# A two-helix minibinder against a DUF4878 domain protein

The starting design is a 66-residue minibinder whose two helices, joined by a loop, lie against a DUF4878 domain-containing protein from an unclassified Anaerobiospirillum.

Target sequence: MLSKFKTLCAGLIMAVTVVACGGGSTPEETAKNYIEAVVASDLEAVVATVNIPDESKREDIKGKLGMLIASFQDKIQKNEGFDKYEIKDVVIKDNEATLTVISTFKNGETNSDDLRLIKVDGKWLINLKRKSSGLFDTRNSAPMEPPAPVEDPQ

Starting binder: NILEIFKIIEEIFEKIGELFEKRLKKMLYDDEETDPEDTRRLERAFNAYRIILRSFRAFVKSYKNQ

This is the structural model for those sequences.
Amino acid sequence: MLSKFKTLCAGLIMAVTVVACGGGSTPEETAKNYIEAVVASDLEAVVATVNIPDESKREDIKGKLGMLIASFQDKIQKNEGFDKYEIKDVVIKDNEATLTVISTFKNGETNSDDLRLIKVDGKWLINLKRKSSGLFDTRNSAPMEPPAPVEDPQ
Amino acid sequence: NILEIFKIIEEIFEKIGELFEKRLKKMLYDDEETDPEDTRRLERAFNAYRIILRSFRAFVKSYKNQ
Repeated sequence: MLSKFKTLCAGLIMAVTVVACGGGSTPEETAKNYIEAVVASDLEAVVATVNIPDESKREDIKGKLGMLIASFQDKIQKNEGFDKYEIKDVVIKDNEATLTVISTFKNGETNSDDLRLIKVDGKWLINLKRKSSGLFDTRNSAPMEPPAPVEDPQ
Repeated sequence: NILEIFKIIEEIFEKIGELFEKRLKKMLYDDEETDPEDTRRLERAFNAYRIILRSFRAFVKSYKNQ
């Protein structure tokens, strides 16, 4: 029983790790997986880096992520190609983290993307919740949105 | 002149693209549930915008090459 159970569990763990390869052991690793997947236009790889606690929302989130990928791909084309990325300002507190991904294009233009991450079952995933803890409210970057500037605390 | 008009039109398209990106990020990162029909409407508008922008840029490139 124990040896057969250990063999079954090892096989199951291998299958699970193959399916869930988007999340990393550090926030930086997940951010790397994210930006590399966006640059590669790999929607499934991007989805794998995101925490989706409600599976009924997966298709809707995937559609939105697909549009964000397309937007970034248009920026790559406008700016003569993708050059490099850099991960900066990593802050980790408990099971939450924030960081900034700076992308540089071949014409010297840049793109800055602030990510929030949450640790789930030992892996870091991108956290889509707007303001879960209040500790890292870096989402005040003023994207076009109805009342975000009105609610700007500073 | 016509080339200055093309530059103004390109700047307008750029601002429209920024508005789409802001709306997409809001719908993705908002804690509130997004109605899937709103997502589909935004997707249709975004795809139409991208087709128009590509056509405009191709036209401008063709014009400049004459």

The binder's Leu24, Leu28 and Phe46 cover a helical stretch of the target from Lys64 to Ser71, and its Tyr29 rests on the target's Leu128. Nearby, the binder's Glu14, Glu21 and Arg50 form salt bridges with the target's Lys78, Lys75 and Asp74, respectively. All structures and binding effects described here come from computation, not experiment.

Each variant is built on the running best and compared with it. Mutated residues always belong to the binder, and the partners they contact belong to the target.

## The central patch and the loop beside it

L19F/F46D changes Leu19, which has no stable target contact, and Phe46, which lies across Met67, Ala70 and Ser71. Predicted affinity decreases. The binder shifts, Phe19 finds no partner, and Asp46 retains only Met67. A short, charged side chain probably covers this largely nonpolar patch poorly.

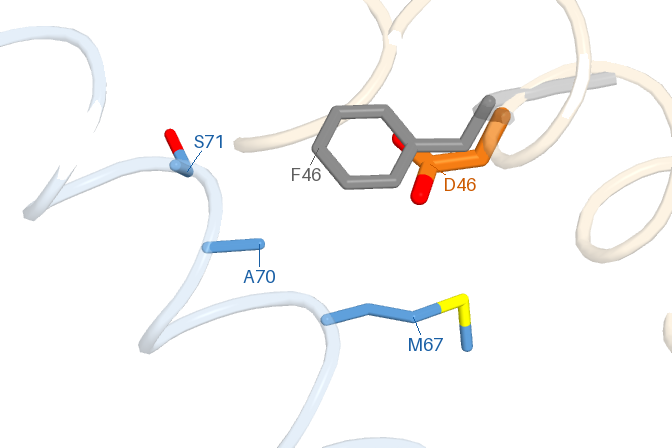
F46D beside the target's Met67, Ala70 and Ser71, with the old side chain gray, the new one orange and target residues blue. These views use one predicted model apiece and draw its polar contacts as dashes; the discussion ignores those that don't recur across predictions.

L19A/L28R pairs the same noncontacting position with Leu28, which nestles against Lys64, Leu65 and Leu128. The variant ranks lower. In a shifted pose, Arg28 hydrogen-bonds to the target's Tyr34 and pairs with Asp113, but leaves Lys64 and Leu65. The polar gains seem not to repay the lost packing.

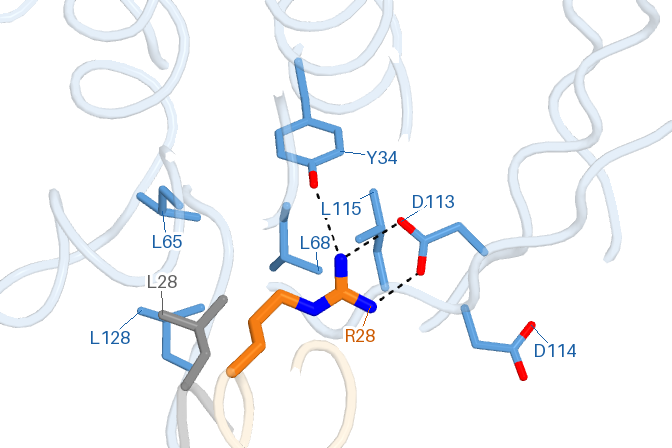
L28R with target residues including Tyr34, Leu65, Asp113 and Leu128.

D30E/R54H alters loop residue Asp30, which grazes Leu128 and Arg130, and Arg54 on the second helix, which has no lasting partner. The modelled interface improves, and this becomes the running best. Glu30 remains peripheral, while His54 hydrogen-bonds to Asp74. That bond is a plausible cause, although the two mutations are not separated.

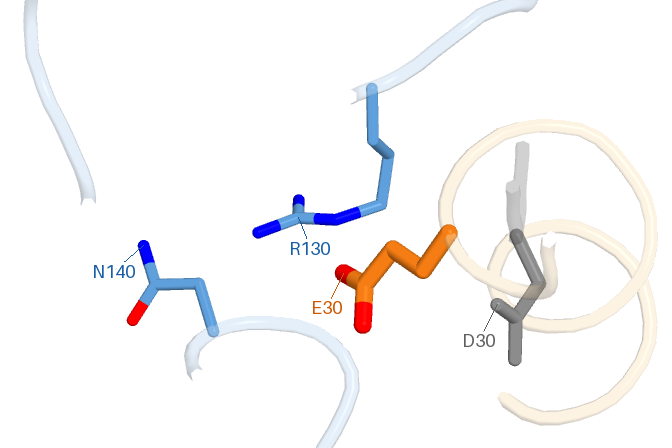
D30E near the target's Arg130 and Asn140.

E14D/F46L shortens Glu14, now only brushing Lys78, and replaces the Phe46 ring over Met67, Ala70 and Ser71. It comes out behind in the prediction. Asp14 gains a salt bridge with Lys78, but Leu46 reaches only Met67, suggesting that hydrophobicity without the ring's breadth is insufficient.

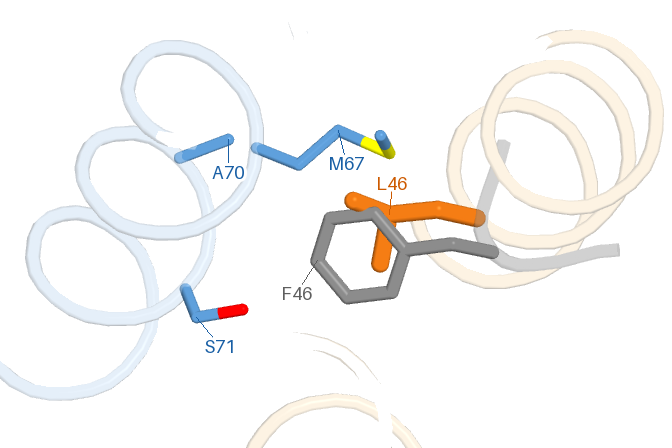
F46L with the target's Met67, Ala70 and Ser71.

## The end of the first helix and the polar rim

Y29W/T34W places tryptophans at Tyr29, which sits on Leu128, and the binder's Thr34, which hydrogen-bonds to Lys64. Predicted affinity decreases sharply. Trp29 only skims Leu128 and its neighbors, while Trp34 leans on Lys64 without the hydrogen bond. Either bulky ring may fit poorly.

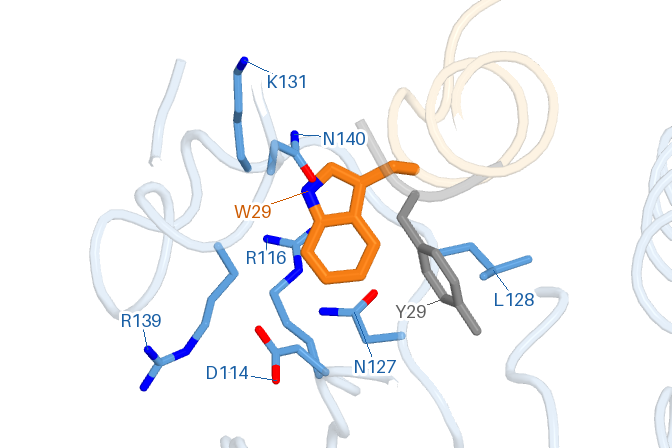
Y29W among target residues including Arg116, Asn127 and Leu128.

Y29D/R50H replaces Tyr29, on Leu128, along with Arg50, which lies against Ala70 and pairs with Asp74. The combination is computed to be strongly unfavorable. Asp29 trades Leu128 for salt bridges with Arg116 and Arg130, and His50 touches Asp74 without an ion pair. The new charge pairs apparently cannot offset these losses.

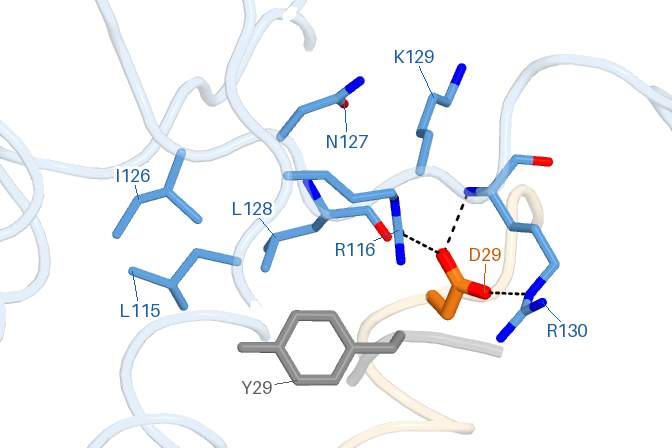
Y29D with target residues including Arg116, Leu128 and Arg130.

In E10V/M27E, the original Glu10 forms a salt bridge with Lys78 and Met27 lies along Lys64. The modelled interface deteriorates. Val10 loses contact, whereas Glu27 adds a salt bridge to Lys64. Exchanging one ion pair for another may bring little, since charged groups must shed water to meet.

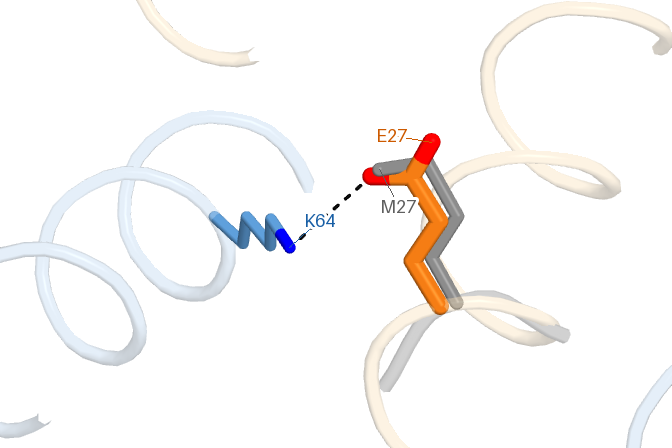
M27E beside the target's Lys64.

L24I/P36A changes Leu24, which contacts Lys64, Met67 and Leu68, and Pro36, which grazes Asp60. Predicted affinity is essentially unchanged, and the running best stands. Ile24 keeps Met67 and Leu68, and Ala36 has no stable partner, so the contacts lost appear dispensable.

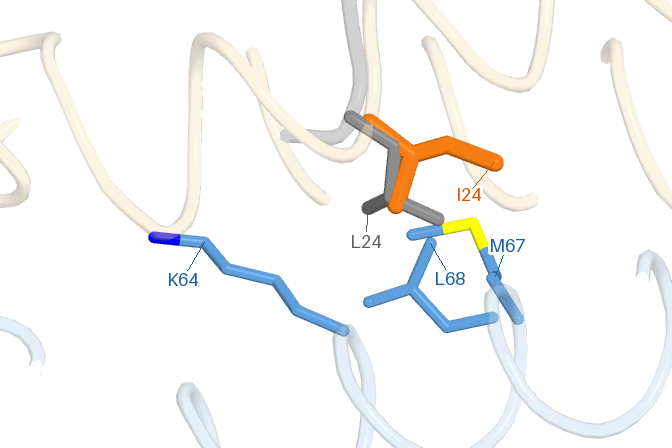
L24I with the target's Lys64, Met67 and Leu68.

L24M/L28Y replaces both Leu24, on Lys64, Met67 and Leu68, and Leu28, here on Lys64, Leu68 and Leu128. The variant ranks far lower. No reliable binding arrangement emerges, so new contacts cannot be assigned. Crowding by the tyrosine is possible but remains conjecture.

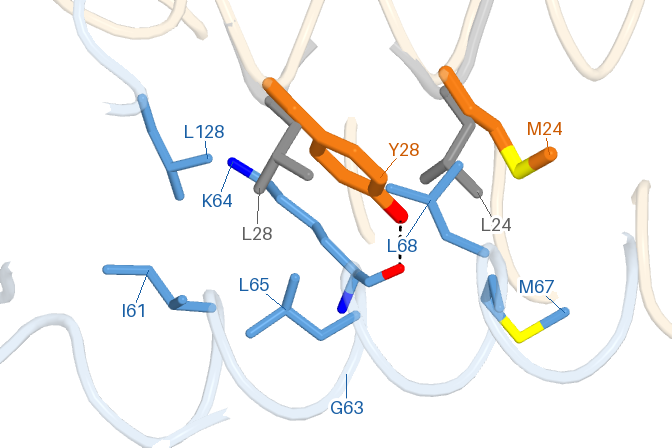
L28Y and L24M with target residues including Lys64, Met67, Leu68 and Leu128.

E30D/R57K restores aspartate in place of Glu30, which brushes Arg130 and Asn140, and changes the binder's Arg57, which rests against Lys78. Predicted affinity decreases. Asp30 has no stable contact, and the binder's Lys57 scarcely reaches Lys78. Both charges are preserved, so side-chain reach may matter.

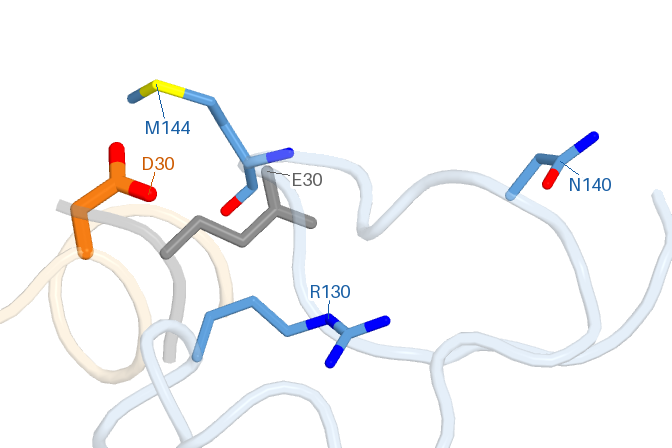
E30D near the target's Arg130, Asn140 and Met144.

L24D/E30L puts a charge at Leu24, over Lys64, Met67 and Leu68, and removes one at the lightly engaged Glu30. It ranks about level and is not retained. Asp24 keeps those partners and hydrogen-bonds to the Leu68 backbone, while Leu30 grazes Leu128 and Lys131. Position 24 seems surprisingly tolerant, though the mutations could offset each other.

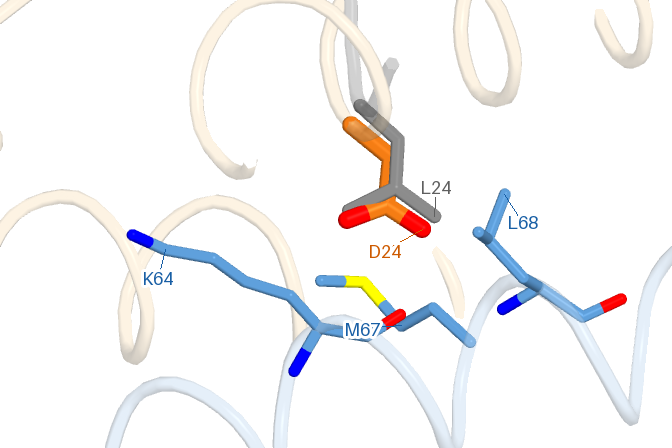
L24D against the target's Lys64, Met67 and Leu68.

Y29F/T34D removes the hydroxyl of Tyr29, on Leu128, and replaces Thr34, the hydrogen-bond partner of Lys64. The pair is computed to be unfavorable. Phe29 stays on Leu128, and Asp34 pairs with Lys64 but sits close to Asp60. Repulsion between these acids, or the missing hydroxyl, could be responsible.

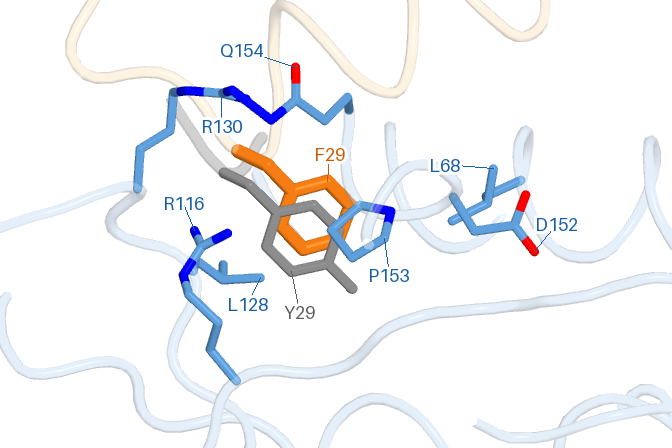
Y29F with target residues including Arg116, Leu128 and Arg130.

## Contacts along the target helix

E10G/R50Y changes Glu10, paired with Lys78, and Arg50, on Ala70 and paired with Asp74. The modelled interface deteriorates markedly. Gly10 makes no stable contact, and Tyr50 merely leans on Asp74, although the binder's Arg57 now pairs with that residue. The lost salt bridges probably matter, and glycine may also destabilize the helix.

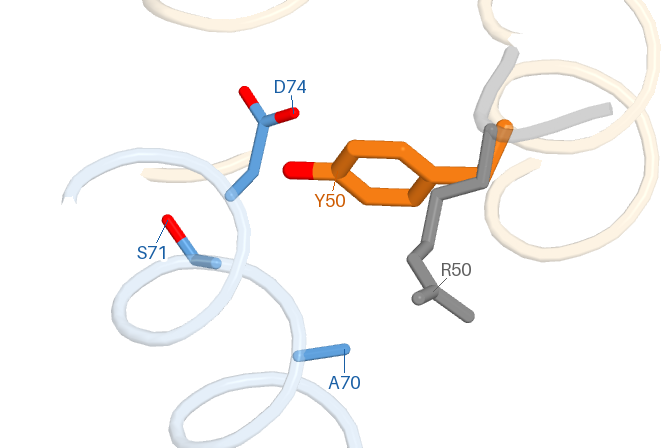
R50Y with the target's Ala70, Ser71 and Asp74.

E14D/D35T shortens Glu14, in slight contact with Lys78, and changes Asp35, a loop residue with no stable partner. Predicted affinity increases, and both mutations join the running best. Asp14 packs against Lys78 and forms a salt bridge, while Thr35 stays unengaged. The bridge is a likely contributor, which would point to F46L as the liability when it accompanied E14D, but an indirect effect of Thr35 cannot be excluded.

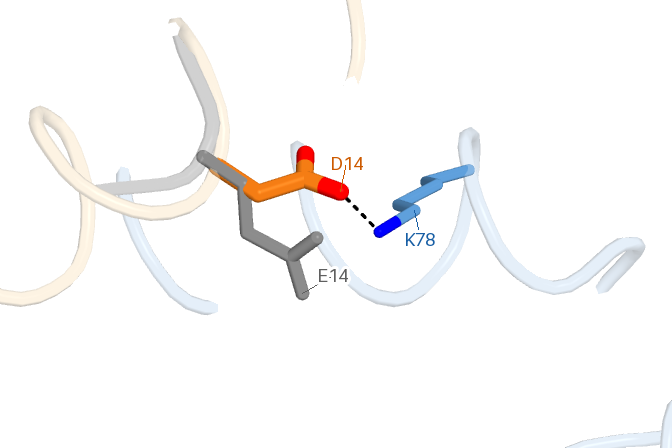
E14D beside the target's Lys78.

E10N/F46Y alters Glu10, now only grazing Lys78, and adds a hydroxyl to Phe46, over Met67, Ala70 and Ser71. This variant ranks lower. Asn10 loses contact, while Tyr46 hydrogen-bonds to the Ser71 backbone but gives up Ala70. Even this similar ring may sit less well on the patch.

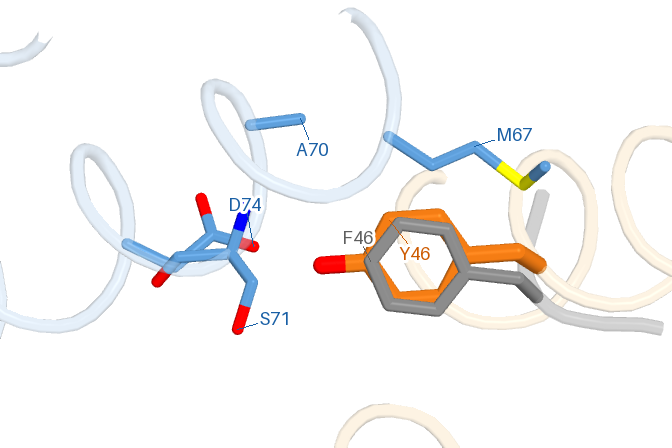
F46Y with the target's Met67, Ala70, Ser71 and Asp74.

L28A/R50F trims Leu28, against Lys64, Leu65 and Leu128, and replaces Arg50, on Ala70 and Asp74. It comes out far behind in the prediction. Ala28 hardly reaches the target, and Phe50 touches Asp74 without a complementary charge. Both losses probably count, and a salt bridge from the binder's Arg57 to Asp74 again brings no rescue.

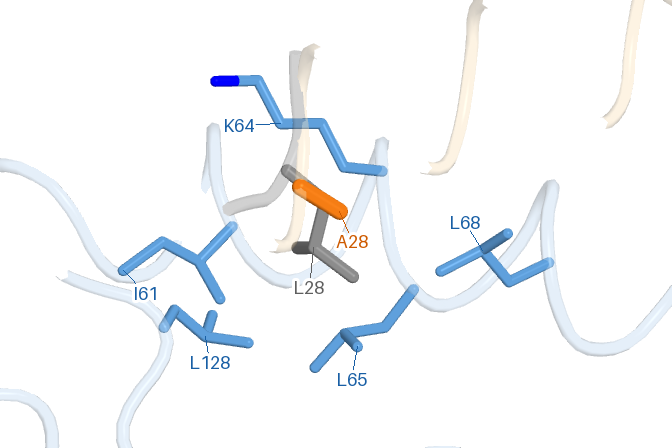
L28A with target residues including Lys64, Leu65, Leu68 and Leu128.

## The loop-side contacts and the second helix

Y29M/H54K exchanges Tyr29, on Leu128, and His54, hydrogen-bonded to Asp74. Predicted affinity decreases steeply. Met29 only brushes Leu128 and its surroundings, and Lys54 barely reaches Asp74 despite its opposite charge. The rings may position these contacts better than flexible chains do.

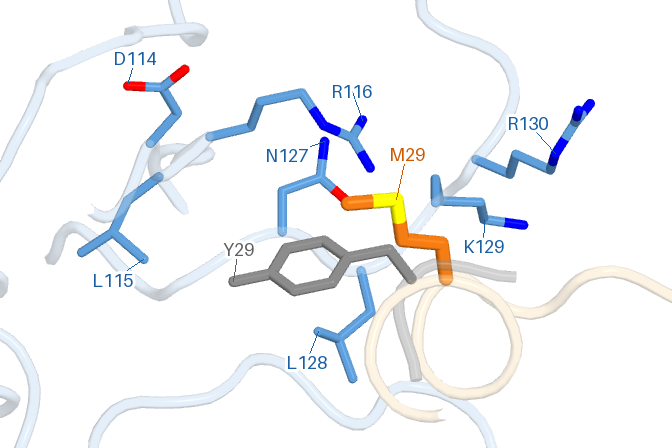
Y29M among target residues including Arg116, Leu128, Lys129 and Arg130.

E32H/F46E changes Glu32, which grazes Asp152, and Phe46, spanning Met67, Ala70 and Ser71. The result is computed to be highly unfavorable. His32 has no stable partner, and Glu46 keeps only Met67. As with aspartate, a carboxylate seems ill suited to this surface.

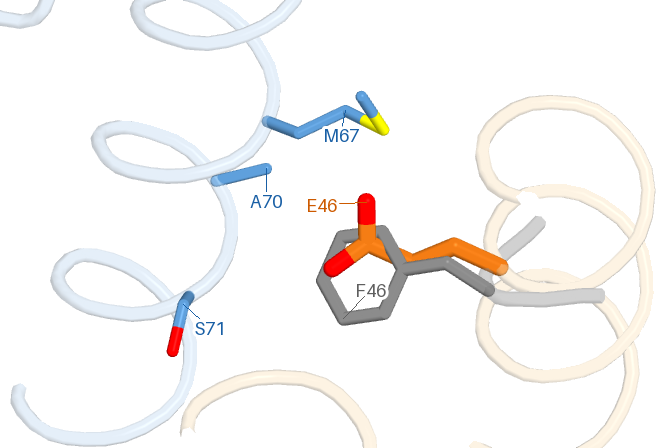
F46E with the target's Met67, Ala70 and Ser71.

M27T/E30L replaces Met27, which packs against Lys64 and hydrogen-bonds to it through the backbone, and Glu30, which now forms a salt bridge with Lys129. The variant ranks much lower. Thr27 scarcely touches Lys64, and Leu30 rests on Arg130 instead of pairing with Lys129. E30L was tolerated alongside L24D, which casts suspicion on M27T, but Glu30 had no salt bridge to lose then.

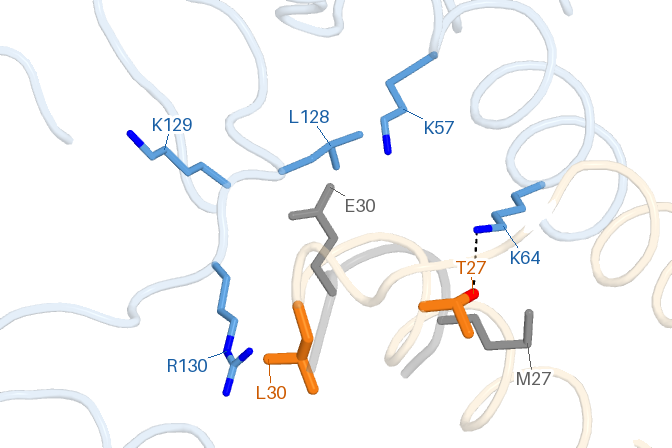
E30L and M27T with target residues including Lys64, Lys129 and Arg130.

## The interface as a whole

The best design overall carries E14D/D30E/D35T/R54H. It ranks far above the starting design, and its interface is predicted with confidence.

Final binder: NILEIFKIIEEIFDKIGELFEKRLKKMLYEDEETTPEDTRRLERAFNAYRIILHSFRAFVKSYKNQ

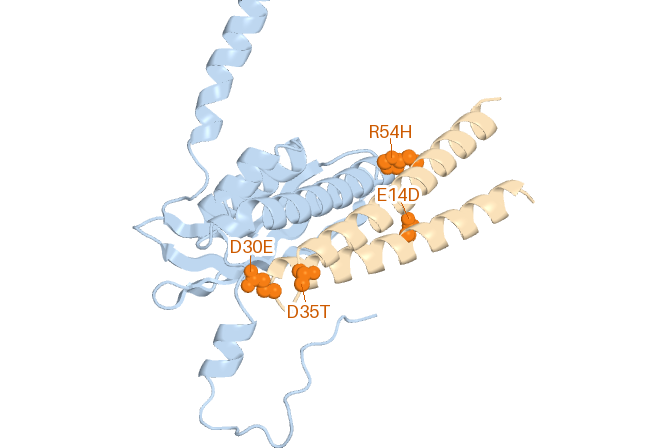
The final complex, with the target pale blue, the binder pale orange and side chains that differ from the start as orange spheres.

Because mutations came in pairs, preferences at single positions are inferences. The predictions favor keeping a well-fitted nonpolar center: the binder's Phe46 over the target's Met67, Ala70 and Ser71, Leu28 against Lys64, Leu65 and Leu128, Tyr29 on Leu128, and Met27 along Lys64. Every variant that replaces one of these ranks lower. Position 24 is more permissive, accepting isoleucine or aspartate in the combinations tried.

Around that center, the predictions favor polar side chains with suitable reach: the binder's Arg50 and His54 at the target's Asp74, Asp14 at Lys78, and Glu30 near Lys129. They disfavor acids or leucine at binder position 46, rings in place of Arg50, and shrinking or enlarging Leu28. An acid at binder position 34, beside the target's Asp60, is also suspect. Above all, the modelled gains come from adding polar contacts at the rim while the central packing stays intact, and new salt bridges do not make up for giving that packing away.